The target is a metal-sulfur cluster assembly factor.

Target sequence: MGEEAKGEEAIRKAIMEALSSVKDPEFGVDIVNLGLIYGVDIDIATKKANIRITMTTPTCPFAGQILMDVQEKLEKIEELDEIHVELVWDPPWSADMMSEEAKTMLGAL

Starting nanobody, numbered sequentially along the chain: QVQLVESGGALVQPGGSLRLSCAASGFTRGNSLSRWYRQAPGKEREWVAGMISYLGVTSYEDSVKGRFTISRDDARNTVYLQMNSLKPEDTAVYYCNVRAKHSYWGQGTQVTVSS

Predicted structure:
Amino acid sequence: MGEEAKGEEAIRKAIMEALSSVKDPEFGVDIVNLGLIYGVDIDIATKKANIRITMTTPTCPFAGQILMDVQEKLEKIEELDEIHVELVWDPPWSADMMSEEAKTMLGAL
Amino acid sequence: QVQLVESGGALVQPGGSLRLSCAASGFTRGNSLSRWYRQAPGKEREWVAGMISYLGVTSYEDSVKGRFTISRDDARNTVYLQMNSLKPEDTAVYYCNVRAKHSYWGQGTQVTVSS
Repeated sequence: MGEEAKGEEAIRKAIMEALSSVKDPEFGVDIVNLGLIYGVDIDIATKKANIRITMTTPTCPFAGQILMDVQEKLEKIEELDEIHVELVWDPPWSADMMSEEAKTMLGAL
Repeated sequence: QVQLVESGGALVQPGGSLRLSCAASGFTRGNSLSRWYRQAPGKEREWVAGMISYLGVTSYEDSVKGRFTISRDDARNTVYLQMNSLKPEDTAVYYCNVRAKHSYWGQGTQVTVSS
């Protein structure tokens, strides 16, 4: 495994950890466990990352808060020079996309 | 080097309006997150409004919702805060903050709302 592949894996881990600290205020669950992260694309050569994110509904009243929190947390990653967030809607989010932990937690509520 | 310069602060009567400007220079990359903070005498600095320009996303502190509007002119690399229906409790030094890889602050502009 080359040094750039190890560097990308470390950056990807840092991104996912940062995303896991962002909670959806409506559900009280972090956006990773809620299944909102559709992809993470890293370009090591240019130190850029693109994060494909969805919302539980197109009319989510907390989308602005969530997206600003995401942007702020990811911009702290020293290995990256640029963070872009792409809001995507296909496929539409469904509850089946939640982790088993999130499904259990929301069912117990 | 990166510089942020706020302007537009003034003395106004309650119910009045002001537009603050934050001119940015020296950035070599896009600046994604822009925010306004304010600090009243003897108080801690508090967040007022923020935006992510490329997404068109804005967010506001509850006490200013519906009265203040954050916006950006990409051609001028300038962030604005339109303040309407001003109240004496809006009296403060207003600071712009731009976050990219690092956090950058201006020196502030004074807004005083008084009869």

All structures and outcomes here come from computation, and no affinity has been measured.

How does the I52M variant bind compared with the starting design, our first template? It is predicted to bind far more weakly. Ile52, in the binder's CDR2 loop, packs against Leu67, Met68 and Gln71 on a target helix. With methionine there, no reliable pose emerges. Both side chains are hydrophobic, so the site may need isoleucine's compact, branched shape.

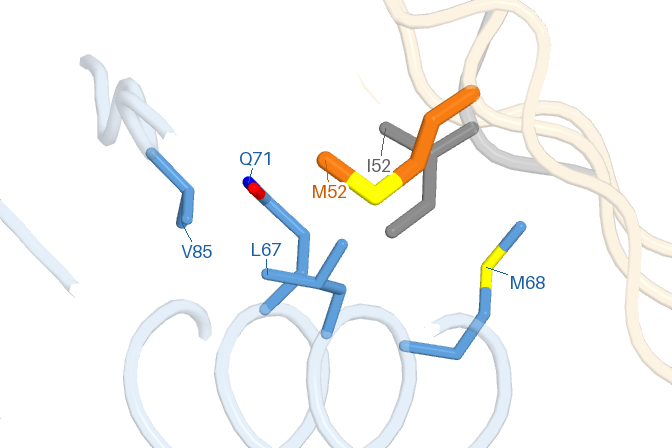
The I52M edit near target Leu67, Met68 and Gln71, with the old side chain gray, the new one orange and target residues blue. These views use one predicted model apiece and draw its polar contacts as dashes; only those that persist from model to model count as bonds in the text.

Does the S32P variant improve binding? Yes, an improvement is predicted, and it becomes the template. In CDR1, Ser32 only grazes target Glu75, whereas Pro32 rests against target Gln71. Binder Arg29 gains a salt bridge to target Glu75, and binder Lys101 gains a hydrogen bond to that residue's backbone while losing its bridge to target Asp81. Proline restricts the backbone and may hold CDR1 in a useful shape.

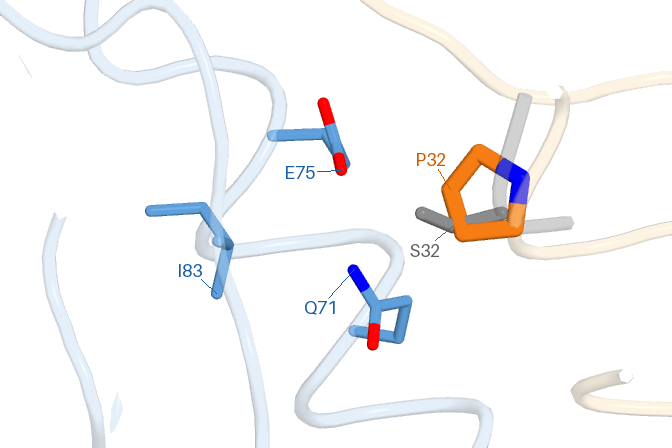
S32P beside target Gln71, Glu75 and Ile83.

Should we expect P32S with Y54W to boost binding? No, expect a steep decline. Binder Tyr54, in CDR2, hydrogen bonds to target Gln71 and the backbone of Val85, and packs along the His84–Val85 strand. The variant has no dependable pose. Since the starting design docks with Ser32, the likely cause is tryptophan, which is bulkier and lacks tyrosine's hydroxyl.

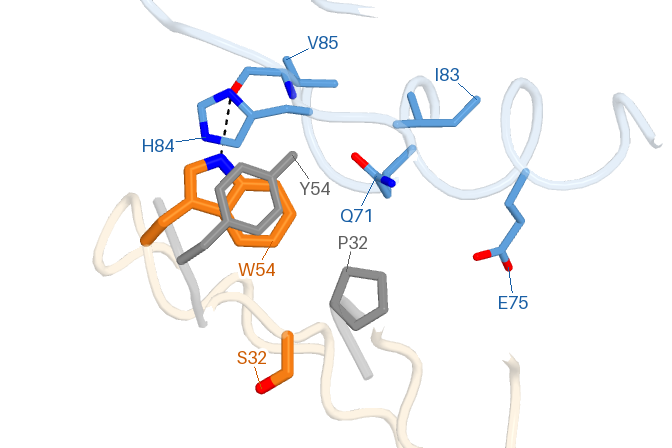
Y54W and P32S with target Gln71, Glu75, His84 and Val85.

How does the variant with R29K and L33Y compare with the template? Its predicted binding is much weaker. In CDR1, Arg29 pairs with target Glu75, while Leu33 lies against target Met68, Gln71 and Glu72. Lysine has a shorter reach and tyrosine may crowd the helix, but with no trustworthy pose we cannot separate these effects.

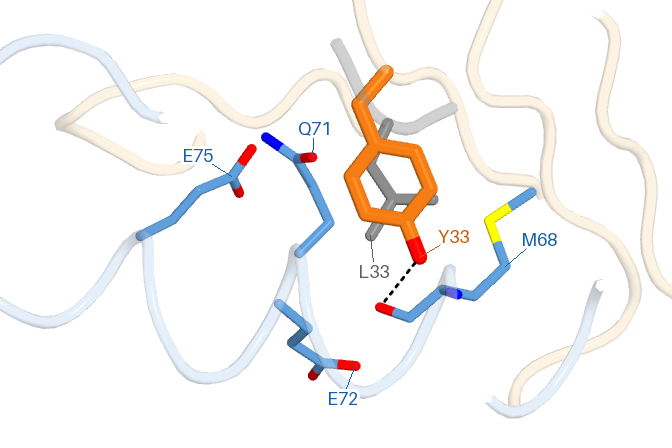
L33Y near target Met68, Gln71, Glu72 and Glu75.

Is the variant with R29G, Y54F and S59T an improvement? No, a large regression is predicted, and its placement is uncertain. Glycine removes the charge facing target Glu75, phenylalanine removes Tyr54's hydroxyl, and threonine adds a methyl where binder Ser59 meets target Gly64 and Met68. Any of these could matter.

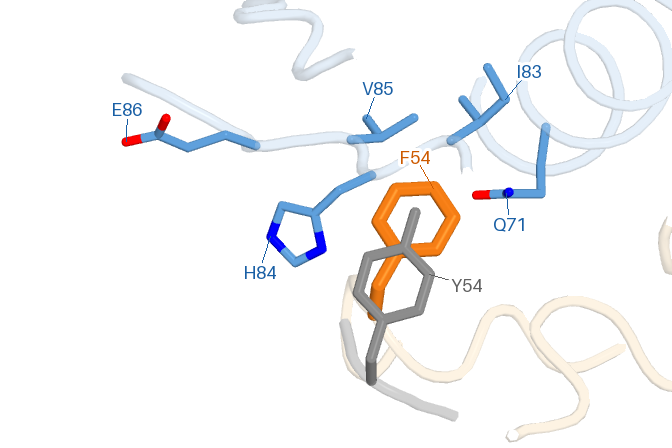
Y54F near target Gln71, His84 and Val85, with the variant laid onto the earlier pose.

Should R29K, V57A and K101Y together boost binding? No, expect a sharp drop. Besides altering the binder's partner for target Glu75, the edits trim Val57, which covers target Gly64, and replace Lys101 in CDR3. That lysine hydrogen bonds to the backbone of target Glu75, Ile77 and Leu80, where a helix ends. Tyrosine is unlikely to copy this arrangement, though no credible pose is available to check.

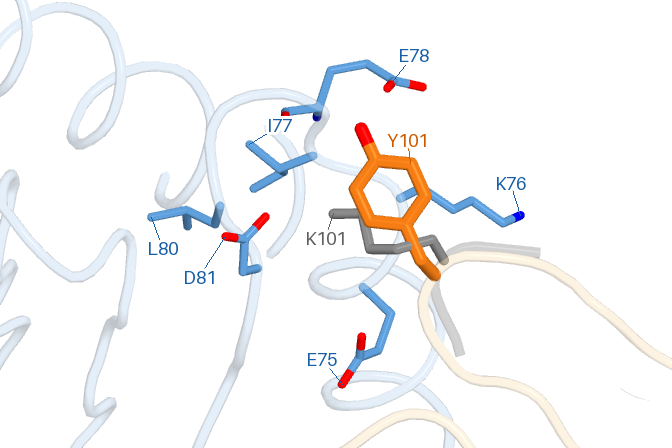
K101Y near target Glu75, Ile77 and Leu80, with the variant laid onto the earlier pose.

How does the variant with S34E, R99L and S103D bind? It is predicted to bind more tightly, and all these edits pass into the new template. In CDR3, Arg99 forms a salt bridge with target Glu72 but also sits near the positive target Lys76. Leu99 keeps the packing on target Glu72 and Glu75 without that likely repulsion. Binder positions 34 and 103 make no lasting target contact before or after, and this comparison cannot divide the credit.

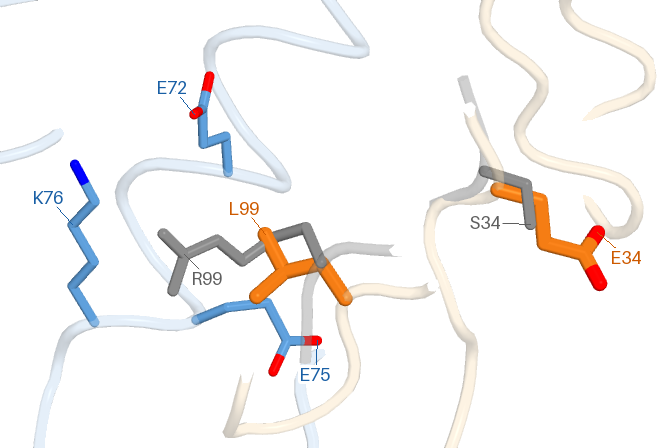
R99L and S34E with target Glu72, Glu75 and Lys76.

Does G50Q with Y54W improve binding? No, the prediction is a major regression, with no settled pose. Binder Gly50, in CDR2, just brushes target Met68, and there may be little room for glutamine. Tryptophan again removes the tyrosine that links target Gln71 to the Val85 backbone.

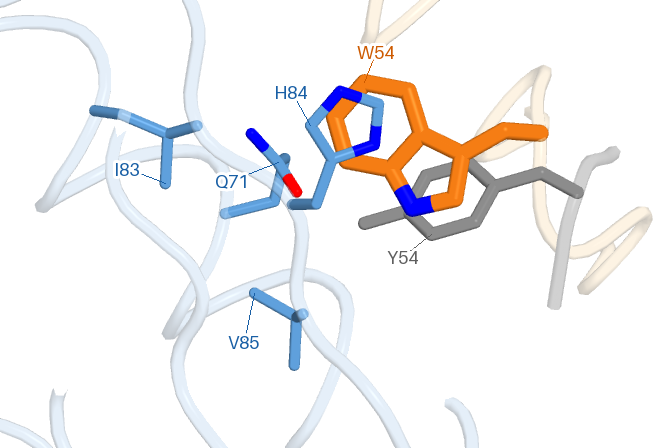
Y54W near target Gln71, His84 and Val85.

Can we expect a boost from R35K with Y54N? No, expect a decline. Binder Lys35, in CDR1, preserves Arg35's salt bridge with target Glu72. Binder Asn54, however, hardly reaches target Val85 and loses the tyrosine's hydrogen bonds and packing. This points to position 54, where a short polar side chain seems unable to span helix and strand.

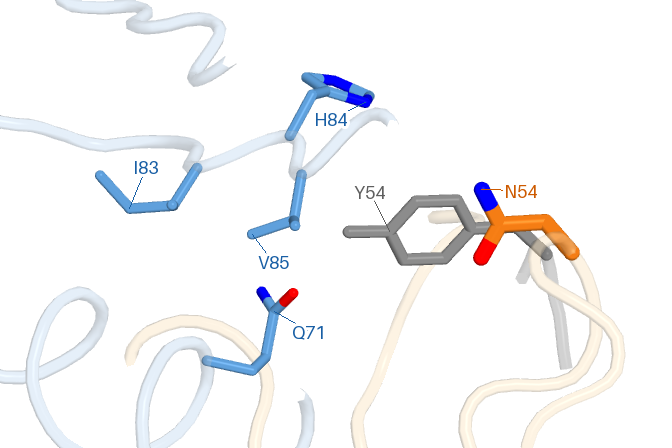
Y54N beside target Gln71, His84 and Val85.

How does the variant with G50R, I52S and A100P compare? Far weaker binding is predicted, and no convincing pose appears. Arginine adds bulk near target Met68, while serine strips away Ile52's hydrophobic contact with target Met68 and Gln71. Proline also constrains CDR3 where binder Ala100 skims target Glu75. We cannot single out one cause.

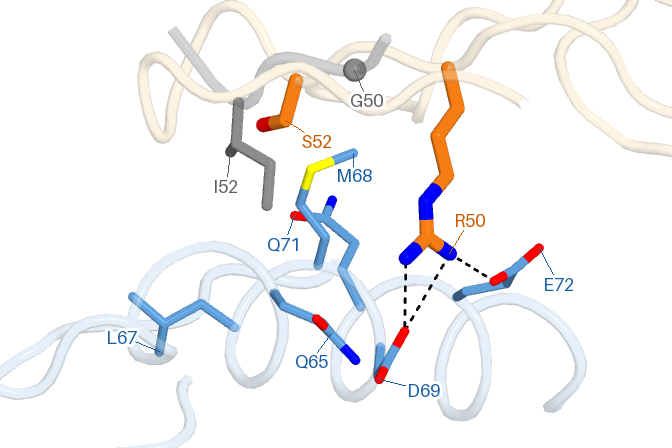
G50R and I52S near target Leu67, Met68 and Gln71.

Is the variant with R29F and L55T an improvement? No, a regression is predicted. Binder Arg29 pairs with target Asp81 in this template, whereas Phe29 finds no stable partner. In CDR2, Leu55 packs on target Leu67 and Val85, but the smaller, more polar Thr55 only brushes Val85. Binder Tyr54 also loses its hydrogen bond to target Gln71. Both edits plausibly cost something.

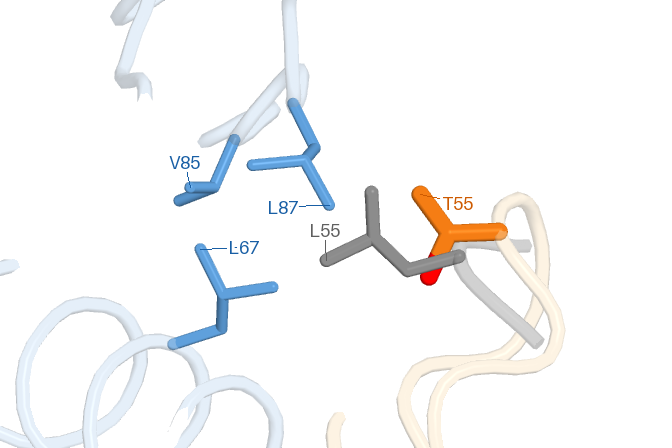
L55T near target Leu67, Val85 and Leu87.

Should we expect R29N, Y54W and L55Y to boost binding? No, expect a large decline. Asparagine cannot keep the salt bridge to target Asp81, and larger rings at neighboring binder positions may overfill the space around target Leu67 and Val85. With no reliable pose, these remain conjectures.

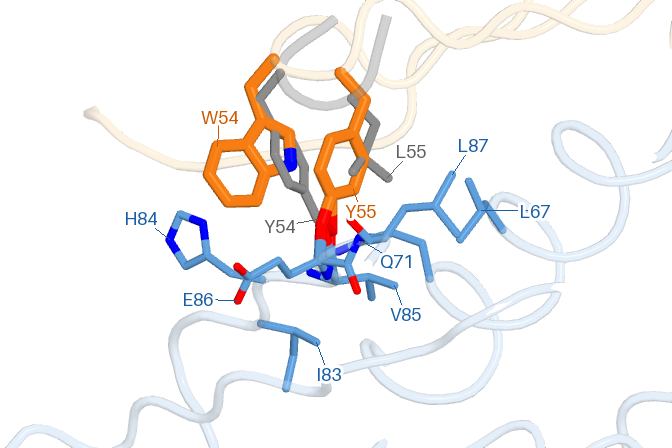
Y54W and L55Y with target Leu67, Gln71, His84 and Val85.

How does the variant with N31I and A100V bind? It is predicted to bind more tightly and becomes the template. In CDR1, Asn31 hydrogen bonds to target Gln71 and the Ile83 backbone, yet Ile31 makes no persistent contact. Binder Val100 only skims target Glu75, as alanine does. These contacts do not explain the gain. It may be indirect, since binder Arg29 now bridges to target Glu75, hydrogen bonds to the Asp81 backbone and packs on Glu82.

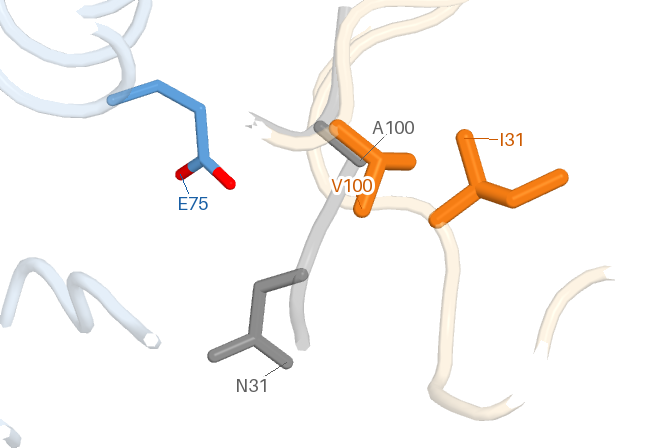
N31I and A100V with target Glu75, showing the old binder laid onto the new pose.

Does the I52V variant improve binding? No, predicted binding is about the same, and the template keeps Ile52. Binder Val52 still packs on target Met68 and Gln71. It no longer reaches target Leu67, but binder Val57 picks up that contact. Valine shares isoleucine's branching near the backbone, which may be why it is tolerated where methionine is not.

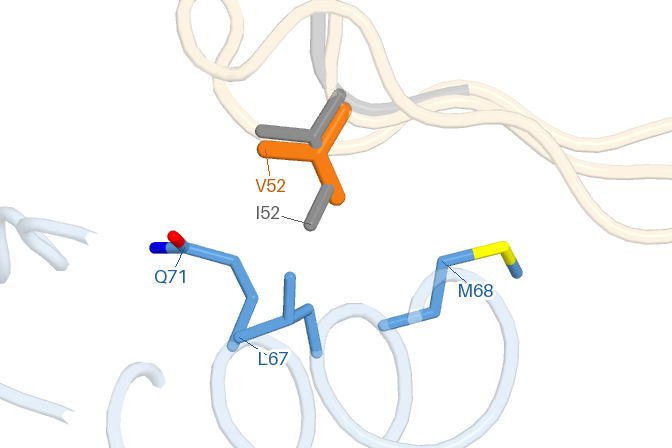
I52V beside target Leu67, Met68 and Gln71.

Should P32S, T58S and D103S together boost binding? No, expect a steep fall. Binder Ser32 keeps the packing on target Gln71 and adds a hydrogen bond to Glu75, while binder position 58 remains marginal. However, Asp103 forms a salt bridge with target Lys76 in this template, and Ser103 loses it. Binder Arg29, Leu33 and Ile52 also shed contacts. The lost charge pair and a looser CDR1 could both contribute.

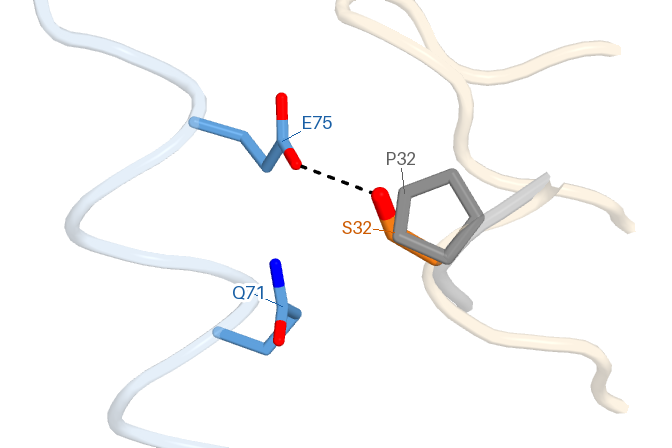
P32S with target Gln71 and Glu75.

How does the variant with G50L, V100H and K101Y compare? It is predicted to bind much more weakly, and it docks elsewhere. Binder Leu50 meets target Pro91 and Met97, while binder His100 and Tyr101 hydrogen bond to target Asp41. Lys101's hold on the target's helix end is gone. These new contacts belong to a different pose and apparently do not make up for the old ones.

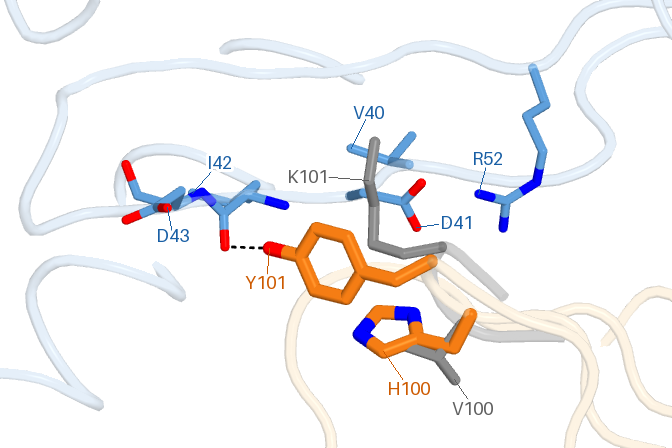
K101Y and V100H near target Asp41, Ile42 and Asp43, with the old binder laid onto the new pose.

Is the L99R variant an improvement? No, a large regression is predicted. Like leucine, binder Arg99 packs on target Glu72, Glu75 and Lys76, and it adds a salt bridge to Glu72. But it brings positive charge close to Lys76, whose bridge with binder Asp103 disappears. This lone edit shows that leucine is favored here, probably because the neighboring charges outweigh the added bridge.

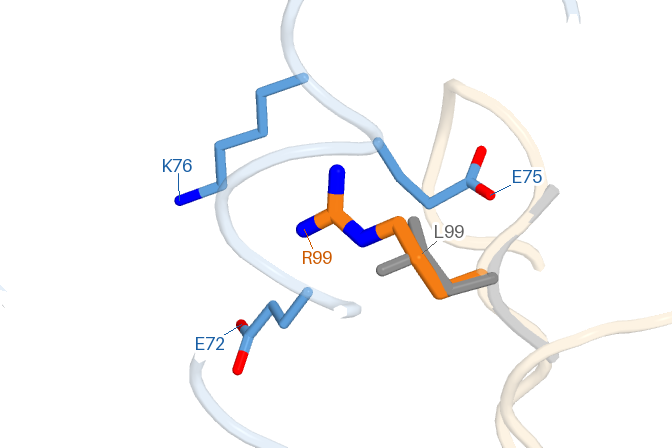
L99R beside target Glu72, Glu75 and Lys76.

Should we expect I52W with L99N to boost binding? No, expect a severe decline, with no dependable pose. Tryptophan may be too large for the site on target Leu67, Met68 and Gln71. Asparagine offers less nonpolar surface than leucine to the stems of target Glu72, Glu75 and Lys76. Either could be responsible.

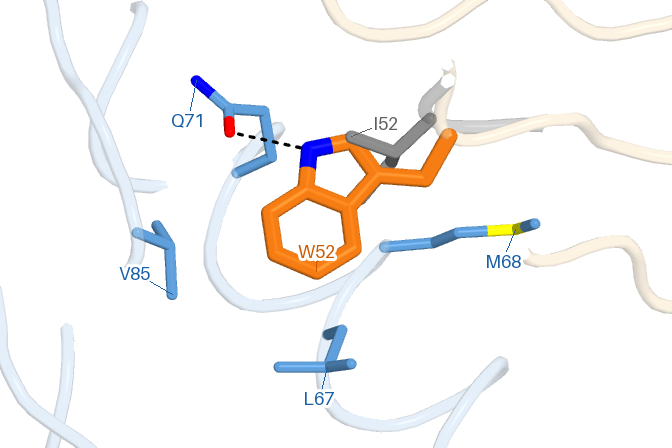
I52W near target Leu67, Met68 and Gln71.

The best design carries N31I, S32P, S34E, R99L, A100V and S103D. Its modelled interface is confident, and it is predicted to bind far better than the starting design.

Final sequence: QVQLVESGGALVQPGGSLRLSCAASGFTRGIPLERWYRQAPGKEREWVAGMISYLGVTSYEDSVKGRFTISRDDARNTVYLQMNSLKPEDTAVYYCNVLVKHDYWGQGTQVTVSS

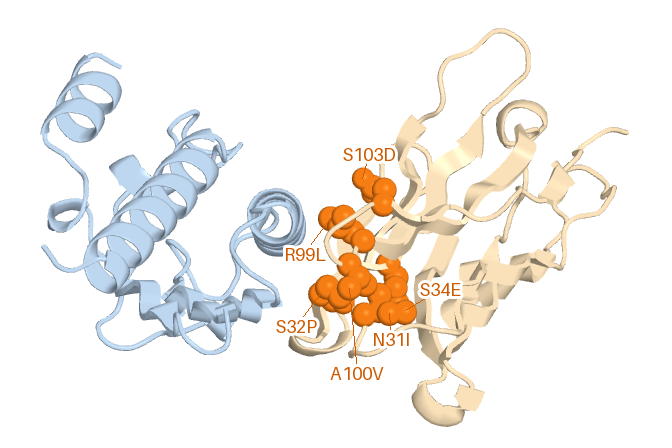
The whole final complex, with the target pale blue, the binder pale orange and side chains that differ from the start as orange spheres.

The predictions favor a binder that covers the target's helix from Gly64 to Lys76 and reaches the neighboring strand. The nonpolar part suits compact side chains: isoleucine or valine at binder position 52, with Leu33, Leu55 and Val57 around it. Binder Pro32 is favored against target Gln71, and Tyr54 supplies a ring and hydrogen bonds between target Gln71 and Val85.

The charged part suits binder Arg29 facing target Glu75, a positive residue at binder position 35 facing target Glu72, and binder Lys101 at the helix end. Near target Lys76, the predictions favor a neutral Leu99 alongside an acidic Asp103.

They argue most directly against methionine at binder position 52, tryptophan at 54 and arginine at 99. Enlarging binder Gly50, replacing Arg29 or Lys101, and other substitutions for Tyr54 also look risky, though that evidence comes only from combined edits.